Editing an antibody Fv against a bacterial phasin family protein

The target is a bacterial phasin family protein, possibly a single domain of it: MLQRNMEPVILHRNKIPNLPSSKEITMVVDLFSKALETPKTLPQPLVKANKLFVENMEKLLVLQMNSLKSYLDIGLNQMRAAAEITDLQSLQDFYKRQAEIAQTVQQKLMSDAKVMSEMATRFKTEMDGLTKATLEDVLPKAA

The starting Fv, numbered sequentially along each chain, is: VH: EVKLVESGPELKKPGETVKISCKASGFTFTDYLINWVKQAPGKGLKWMGWINTDTGKLTYADDFKGRFAFSLETSASTAYLQINNLKNEDTATYFCARQRPFAEYFDYWGQGTTLTVSS VL: DIVMTQAPATLSVTPGDRVSLSCRASQSLYYGPYWYQQKSHESPRLLLKYNILRLSGIPSRFSGSGSGSDFTLTINSVEPEDVGMYYCQNDDDGRATFGGGTKLEIK

This is the structural model for those sequences.
């Protein structure tokens, strides 16, 4: 029942990433070494997790491309509208429209953030389901 | 090599029952959903529903609630489509299609089973 | 439910032509549709996922464009082997919906 905040955050802090402890490094190396000691195929949980990760990255990239295109279209249309300013009336009309566009952009940013949050929640649910199924397969039940 | 092999063509009369099989190979059967898709002669694709090969959970499209039943034989990596009380409008090609549980598309399809229902 | 509407129903073209197949959704889509090709007497084959991502082995002459509710499959230079039916598909909460299809044929 972990709830994650999926609001976009621009990471601008002077922050040195935490380095893994020697214990954490040893655990990762031991897991990888154990996988390499078995048959020369990757363990099934790792294969499934990689496929899930790639699928979600493809979705994320397509979402970002669609969003970027939408923002660029808004900006280009405003640049073209600015080029059509020829008198006081068209100048006033242009500036009145900017408040509406700012509101539209704000609403779109909030909508995009919501979609990203829902996607992250779905990804987490999918990963949790995969982890649960894997644990049930490897844990002794009735030896 | 991923393959879905469906049972052969069927010729039936109205009121009869048919059971179409879809045998999977080249992948872990229980990792995927199996979808069924109907294509009447000269018509487009119509989604019928899916069955989760791991849990047995299933969903039918609204038009296919009632006479249609999905089932599994997991030990044989086989999914089944059963159509009861056949009608002439059931004349179609029926495809099975593979879907990852967290994807929205069908990456591999069976060759299709042609069902003809006539009196 | 989201309805997928494809147009035109039939396209008759000459090899080498650039053609565009329309797919319209009744509501805006976040990712866009999936595109399938079905040649005569064959099963469908997935061409594009999320409208713009070509599957491995799909010729580069196939491309997807559009966003929101209007999507287009473009074949930049039609070849005779491209004859067949083209379907777009969407998924709404685990329920798939296909468009009516566009038949591509050579004059």
């Amino acid at each position: 029942m972990l709830q994650r905040n999926m609001e976009p955050v621009i990471l601008h802090r002077n922050k040195i990433p935490n380095l893994p402890s020697s214990k954490e490094i040893t655990m990762v190396v031991d897991l990888f070494s154990k996988a390499l000691e078995t048959p020369k195929t990757l363990p099934q949980p790792l294969v499934k997790a990689n496929k899930l990760f790639v699928e979600n990255m493809e979705k994320l990239l397509v979402l970002q491309m669609n969003s970027l295109k939408s923002y660029l279209d808004i900006g280009l249309n405003q640049m073209r509208a600015a080029a059509e300013i020829t008198d006081l009336q068209s100048l006033q009309d242009f500036y009145k429209r900017q408040a509406e566009i700012a509101q539209t952009v704000q609403q779109k940013l909030m909508s995009d953030a919501k979609v990203m949050s829902e996607m992250a929640t779905r990804f987490k649910t999918e990963m949790d389901g995969l982890t649960k199924a894997t644990l049930e397969d490897v844990l002794p039940k009735a030896a | 090599e991923v393959k879905l092999v469906e049972s052969g063509p069927e010729l039936k009369k109205p009121g009869e029952t048919v059971k179409i099989s879809c045998k999977a190979s080249g992948f872990t059967f229980t990792d995927y959903l199996i979808n069924w898709v109907k294509q009447a002669p000269g018509k487009g694709l119509k989604w019928m529903g899916w069955i989760n090969t791991d849990t047995g959970k299933l969903t039918y499209a609204d038009d296919f609630k009632g006479r249609f039943a999905f089932s599994l034989e997991t030990s044989a990596s086989t999914a089944y489509l059963q159509i009861n009380n056949l009608k002439n409008e059931d004349t179609a090609t029926y495809f099975c299609a593979r879907q990852r549980p967290f994807a929205e598309y069908f990456d591999y399809w069976g060759q299709g089973t042609t069902l003809t229902v006539s009196s | 439910d989201i309805v997928m509407t494809q147009a035109p129903a039939t396209l008759s073209v000459t090899p080498g032509d650039r053609v565009s197949l329309s797919c319209r959704a009744s509501q805006s889509l976040y990712y866009g549709p999936y595109w399938y090709q079905q040649k005569s007497h064959e099963s469908p084959r997935l061409l594009l996922k999320y409208n713009i991502l070509r599957l491995s082995g799909i010729p580069s002459r196939f491309s997807g464009s559009g966003s929101g509710s209007d999507f287009t499959l473009t074949i930049n230079s039609v070849e005779p082997e491209d004859v067949g039916m083209y379907y777009c598909q969407n998924d709404d909460d685990g329920r798939a919906t296909f468009g009516g299809g566009t038949k591509l044929e050579i004059k």

All structures and binding effects described here come from computational prediction, not from measurement.

The first design makes L:L53R (H: and L: mark the binder's heavy and light chains; target residues have no prefix). In CDR-L2, L:Leu53 rests against Glu58 and Val62. Where this edit is made, predicted affinity is preserved, and the starting design remains the running best. In a shifted pose, the arginine forms a salt bridge with Glu58 but leaves Val62, so the new charge pair may only repay the lost packing.

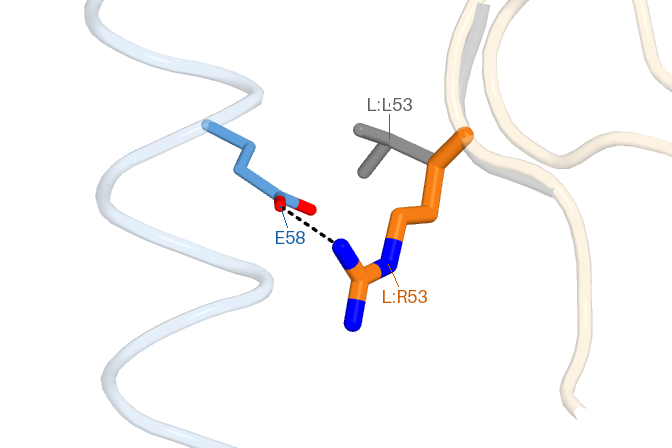
L:L53R beside Glu58, with the old binder laid onto the new pose, the old side chain gray, the new one orange and the target blue. Dashes in these pictures mark polar contacts in a single prediction; the text goes by what most predictions agree on, which may be fewer bonds.

The next design, H:E104F, replaces a CDR-H3 glutamate that pairs with Lys59. Essentially no effect on affinity is expected, and the edit is dropped. The phenylalanine finds no stable partner, but the pose moves and H:Tyr32 gains a hydrogen bond to Lys51, which may offset the missing salt bridge.

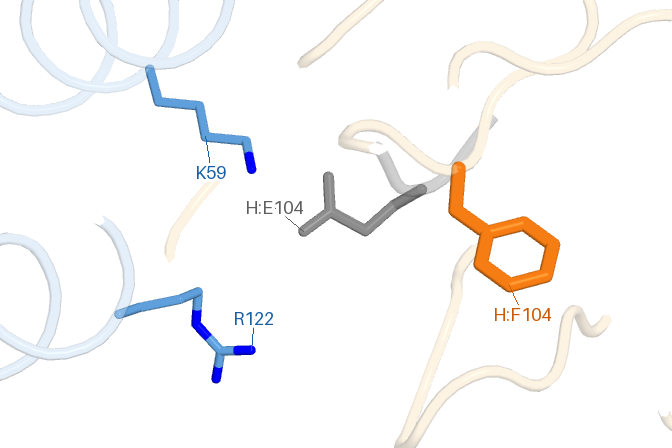
H:E104F, shown with Lys59 and Arg122.

In H:A103L + L:Y31F, the outgoing CDR-H3 alanine only grazes Glu55, while the CDR-L1 tyrosine lies against Lys59 and Leu63. What the pair does is boost predicted binding greatly, and both edits are carried forward. H:Leu103 packs against Glu55, and L:Phe31 adds Val115 and Met119 to the tyrosine's partners. The pose shifts, gaining hydrogen bonds to Lys48 and Asp112 while H:Tyr105 and L:Lys49 release Glu55. Leucine plausibly fills a gap, and a ring without a hydroxyl may suit the hydrophobic patch better, but this design cannot separate their contributions.

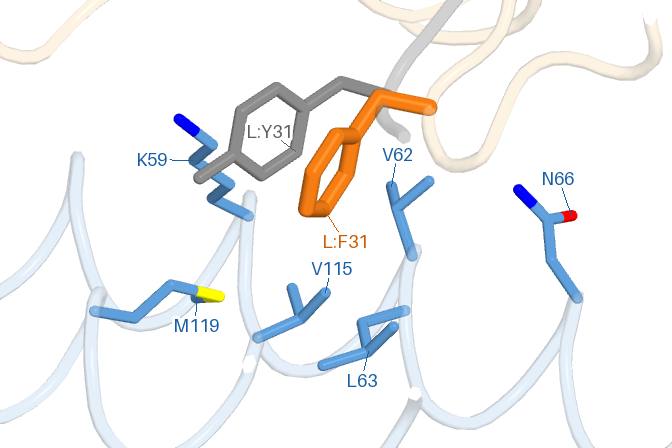
L:Y31F among Lys59, Leu63, Val115 and Met119.

H:F102S alters a CDR-H3 residue whose ring leans on Arg122 and Glu126 and whose backbone hydrogen-bonds to Lys59. Modelled affinity after this edit stands above that of the running best, so the serine is kept. It retains the Lys59 and Arg122 contacts and hydrogen-bonds to Asn56 and Glu126, while neighbouring H:Pro101 now engages Arg122 and Glu126, and H:Arg100 reaches Leu52. A small polar residue probably lets the loop settle closer to this polar surface.

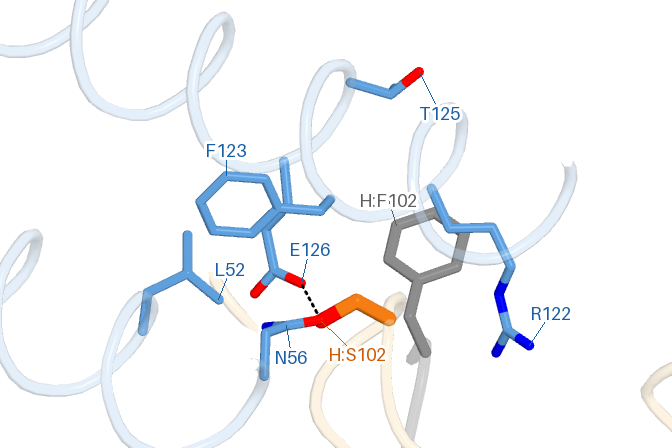
H:F102S with Asn56, Arg122 and Glu126.

H:D54N + L:L53M changes a CDR-H2 aspartate with no lasting target contact and the CDR-L2 leucine that now touches Glu58. For this variant, we would expect binding on par with the running best's, and it is not adopted. The asparagine is likewise unengaged, and methionine meets Glu58 as leucine does, which probably explains the tie.

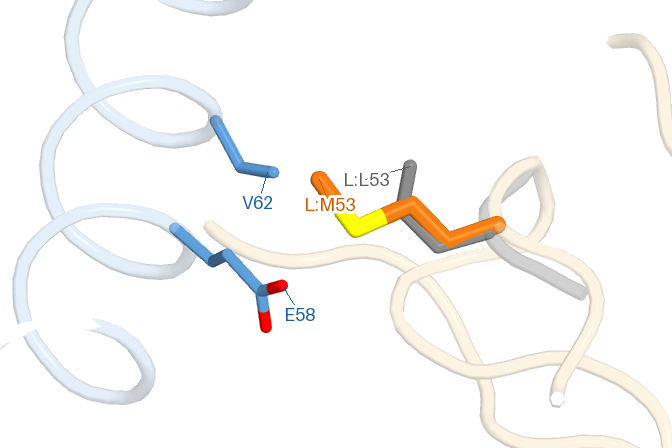
L:L53M next to Glu58 and Val62.

L:Y30F removes the hydroxyl from a CDR-L1 tyrosine that hydrogen-bonds to Ser111 and Asp112 and packs against them, Leu63 and Val115. With this edit, computed affinity holds about steady, and the tyrosine stays. Phenylalanine loses Ser111 and Asp112 but keeps Leu63, Val115 and a backbone hydrogen bond to Asn66. The hydroxyl's bonds may be worth little more than those it would otherwise make with water.

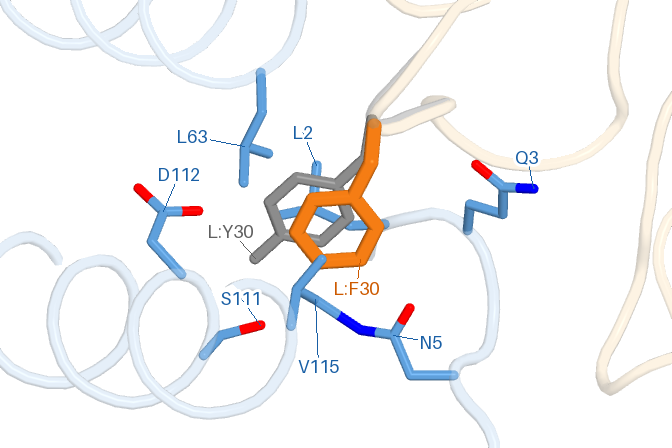
L:Y30F with Leu63, Ser111, Asp112 and Val115, the old binder laid onto the new pose.

The adjacent edit L:F31S replaces the ring that covers Lys59, Leu63, Val115 and Met119. The predicted effect on affinity is detrimental, so phenylalanine is retained. Serine merely brushes Val62, Leu63 and Asn66, and heavy-chain salt bridges to Lys48 and Arg122 disappear. It appears too small and polar for this largely hydrophobic patch.

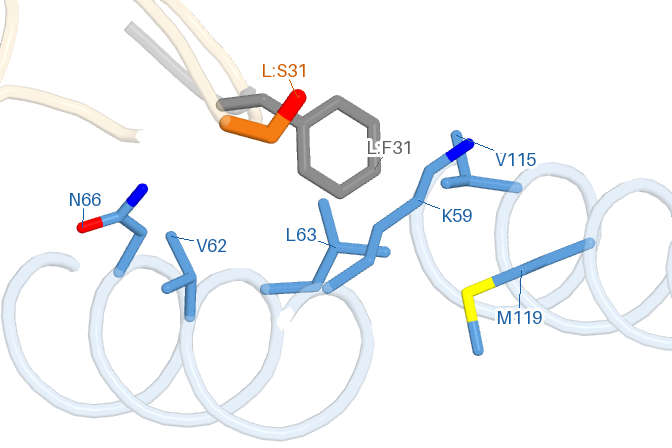
L:F31S with Lys59, Leu63, Val115 and Met119.

H:D31M + H:R100L removes two charges: in CDR-H1, H:Asp31 pairs with Lys48, and in CDR-H3, H:Arg100 bridges Glu55 and Glu126 while resting on Leu52. What these edits do is reduce modelled binding, and they are discarded. Methionine packs against Lys48 and Leu130 and bonds to Lys48 through its backbone, but leucine hardly reaches the target. Lost salt bridges are the likely cost, although neither edit is tested alone.

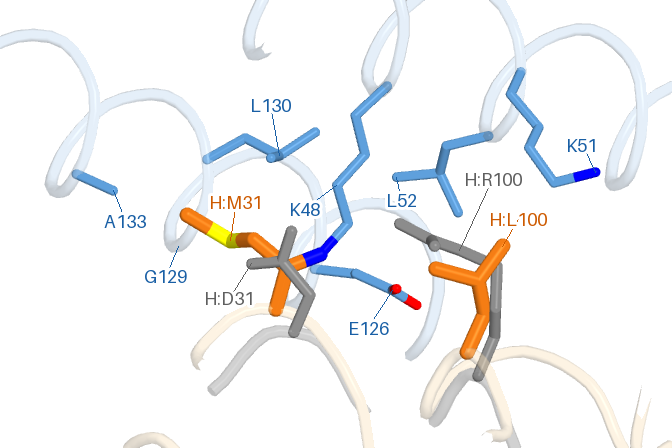
H:D31M + H:R100L with Lys48, Leu52, Glu126 and Leu130.

H:D54N + H:E104D revisits the unengaged CDR-H2 aspartate and shortens H:Glu104, which by now pairs with both Lys59 and Arg122. Predicted affinity after these edits stands above that of the running best, and both are carried forward. H:Asp104 keeps the same salt bridges and H:Asn54 has no steady partner, so the contacts do not explain the gain. A shorter acid might lose less freedom on binding, but its contribution is not isolated.

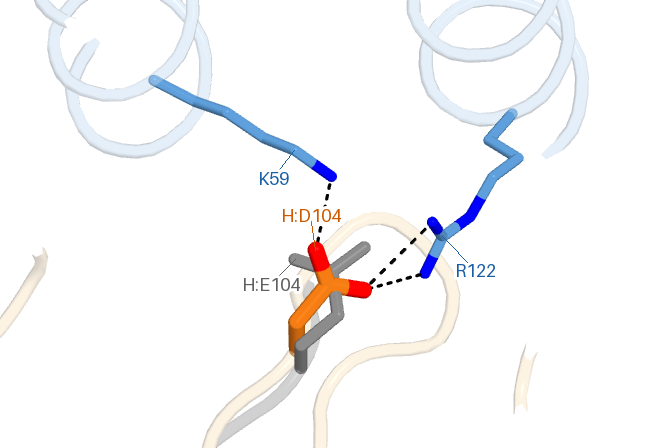
H:E104D with Lys59 and Arg122.

H:L103A trims the CDR-H3 leucine that lies against Glu55 and hydrogen-bonds through its backbone to Arg122. We would expect this variant to bind far more weakly than the running best, and leucine stays. Alanine makes no persistent contact, H:Pro101 loses Arg122 and Glu126, and H:Arg100 leaves Leu52. This single edit suggests that the leucine helps seat the surrounding loop.

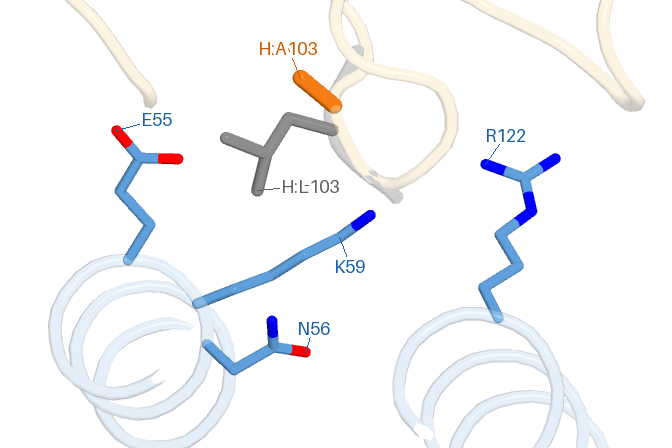
H:L103A with Glu55, Asn56, Lys59 and Arg122.

H:L103R + L:G32D exchanges the same leucine along with a CDR-L1 glycine that skims Asn66. Where these edits are made, predicted affinity falls steeply, and neither is kept. Arginine packs against Glu55 and bonds to its backbone, and aspartate hydrogen-bonds to Asn66, yet the backbone bonds from H:103 and H:Pro101 to Arg122 vanish. A positive charge near Lys59 and Arg122 may unsettle the loop, though replacing the flexible glycine could also be costly.

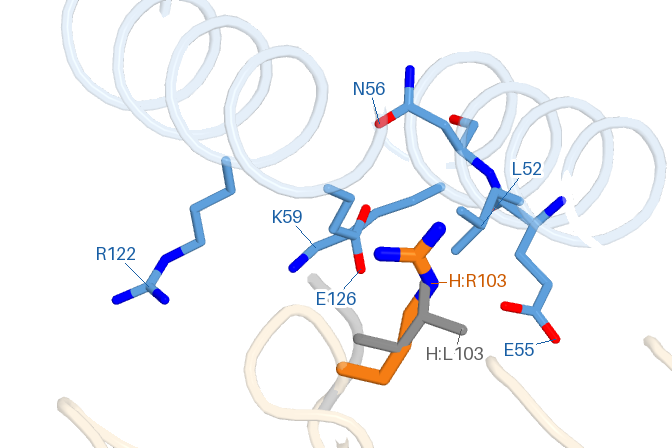
H:L103R with Glu55, Lys59, Arg122 and Glu126.

H:S102F + H:Y105H replaces the serine bonded to Asn56 and Glu126, and a CDR-H3 tyrosine in marginal contact with Glu55. The computed effect on affinity is strongly detrimental, leaving the running best unchanged. The ring returns to Arg122 and Glu126 in a shifted pose, the hydrogen bonds to Asn56 and Glu126 go, and H:Pro101 disengages. Histidine has no stable contact. This mirrors the earlier gain from serine, although histidine may share the blame.

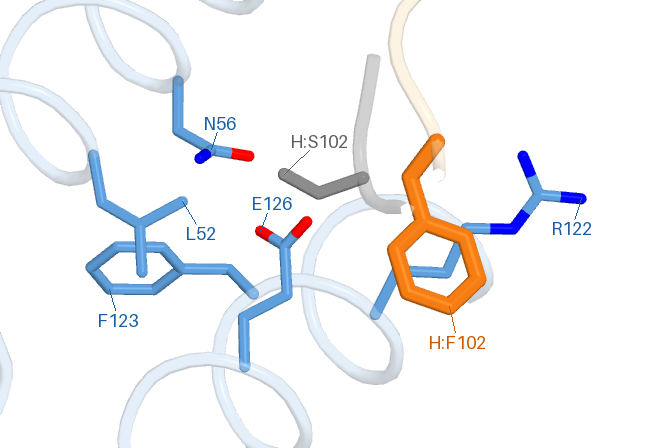
H:S102F with Asn56, Arg122 and Glu126.

H:S102L + H:L103F enlarges both that serine and the leucine beside Glu55. What this does is sharply reduce predicted binding, and the pair is set aside. Phenylalanine spreads across Leu52, Glu55, Asn56 and Lys59, but H:Leu102 only leans on Arg122 and Glu126, with none of serine's hydrogen bonds. The backbone bonds to Arg122 and the H:Arg100 bridge to Glu126 also break. Added bulk apparently cannot replace the polar network.

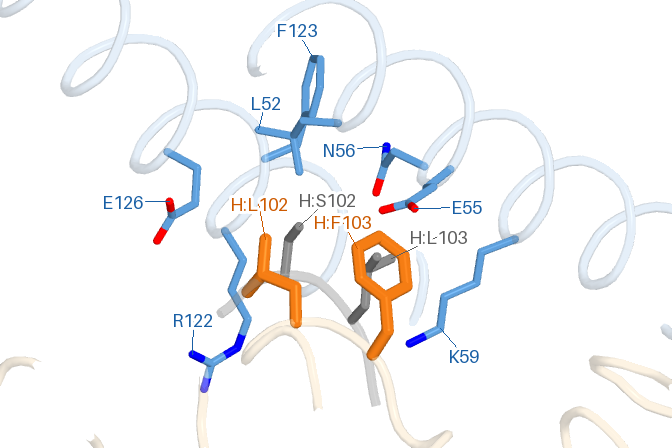
H:S102L + H:L103F with Leu52, Glu55, Asn56, Lys59, Arg122 and Glu126.

H:L103A + L:F31Y restores two starting residues, replacing the leucine at Glu55 and the phenylalanine on Lys59, Leu63, Val115 and Met119. Expected affinity afterwards stands far below that of the running best, which is retained. No reliable pose emerges, so contacts cannot be assigned. Alanine alone is already very costly, leaving the tyrosine's share unknown.

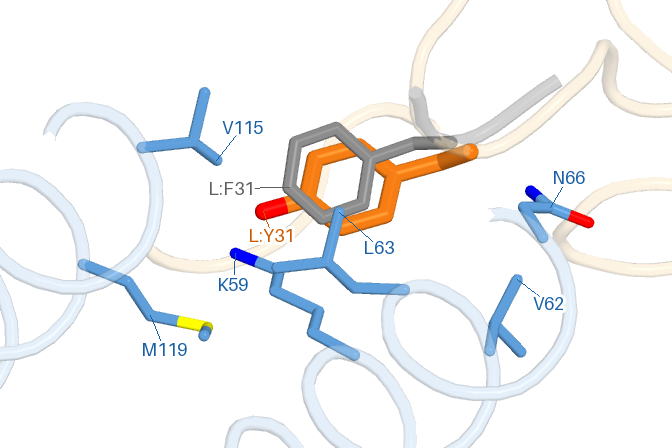
L:F31Y with Lys59, Leu63, Val115 and Met119.

H:L103G + L:Y50I removes that leucine's side chain and replaces a CDR-L2 tyrosine lying across Glu58, Lys59 and Val62. For this variant, we would expect much weaker binding than the running best's, and it is not adopted. Its placement is too uncertain to read contacts from. Glycine plausibly shares alanine's shortcoming, and losing the aromatic ring may add to the damage.

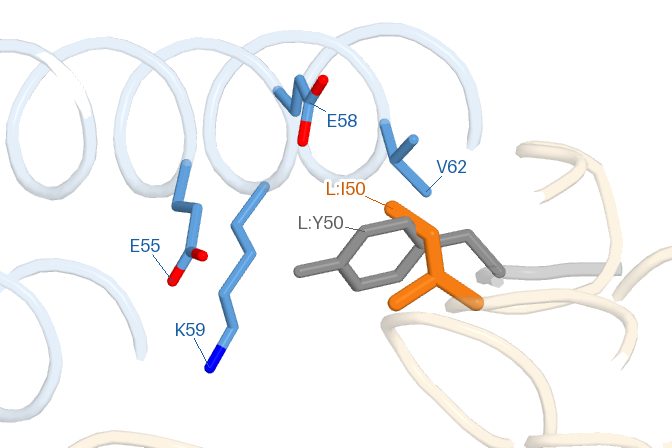
L:Y50I with Glu55, Glu58, Lys59 and Val62.

The best design overall carries H:D54N + H:F102S + H:A103L + H:E104D + L:Y31F. It is predicted to bind far better than the start, with moderate confidence in the modelled interface. Its sequence is: VH: EVKLVESGPELKKPGETVKISCKASGFTFTDYLINWVKQAPGKGLKWMGWINTNTGKLTYADDFKGRFAFSLETSASTAYLQINNLKNEDTATYFCARQRPSLDYFDYWGQGTTLTVSS VL: DIVMTQAPATLSVTPGDRVSLSCRASQSLYFGPYWYQQKSHESPRLLLKYNILRLSGIPSRFSGSGSGSDFTLTINSVEPEDVGMYYCQNDDDGRATFGGGTKLEIK

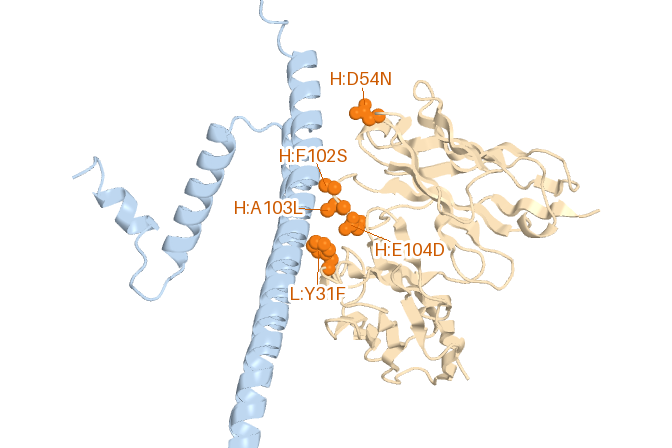
The final complex, with the target pale blue, the binder pale orange and side chains that differ from the start as orange spheres.

Against this helical site, the predictions favor a closely seated CDR-H3: arginine at H:100 for Glu55 and Glu126, a small hydrogen-bonding serine at H:102 for Asn56 and Glu126, and leucine at H:103 against Glu55. Aspartate at H:104, favored only in company with H:Asn54, pairs with Lys59 and Arg122, while H:Asp31 in CDR-H1 meets Lys48. On the light chain they favor an aromatic ring at L:31 over Leu63, Val115 and Met119, accept tyrosine or phenylalanine at L:30, and tolerate leucine, methionine or arginine at L:53. They argue against bulk at H:102 and against shrinking H:103 or L:31. Less certainly, since the evidence comes from paired edits, they also disfavor arginine or phenylalanine at H:103 and the loss of H:Arg100 or L:Tyr50.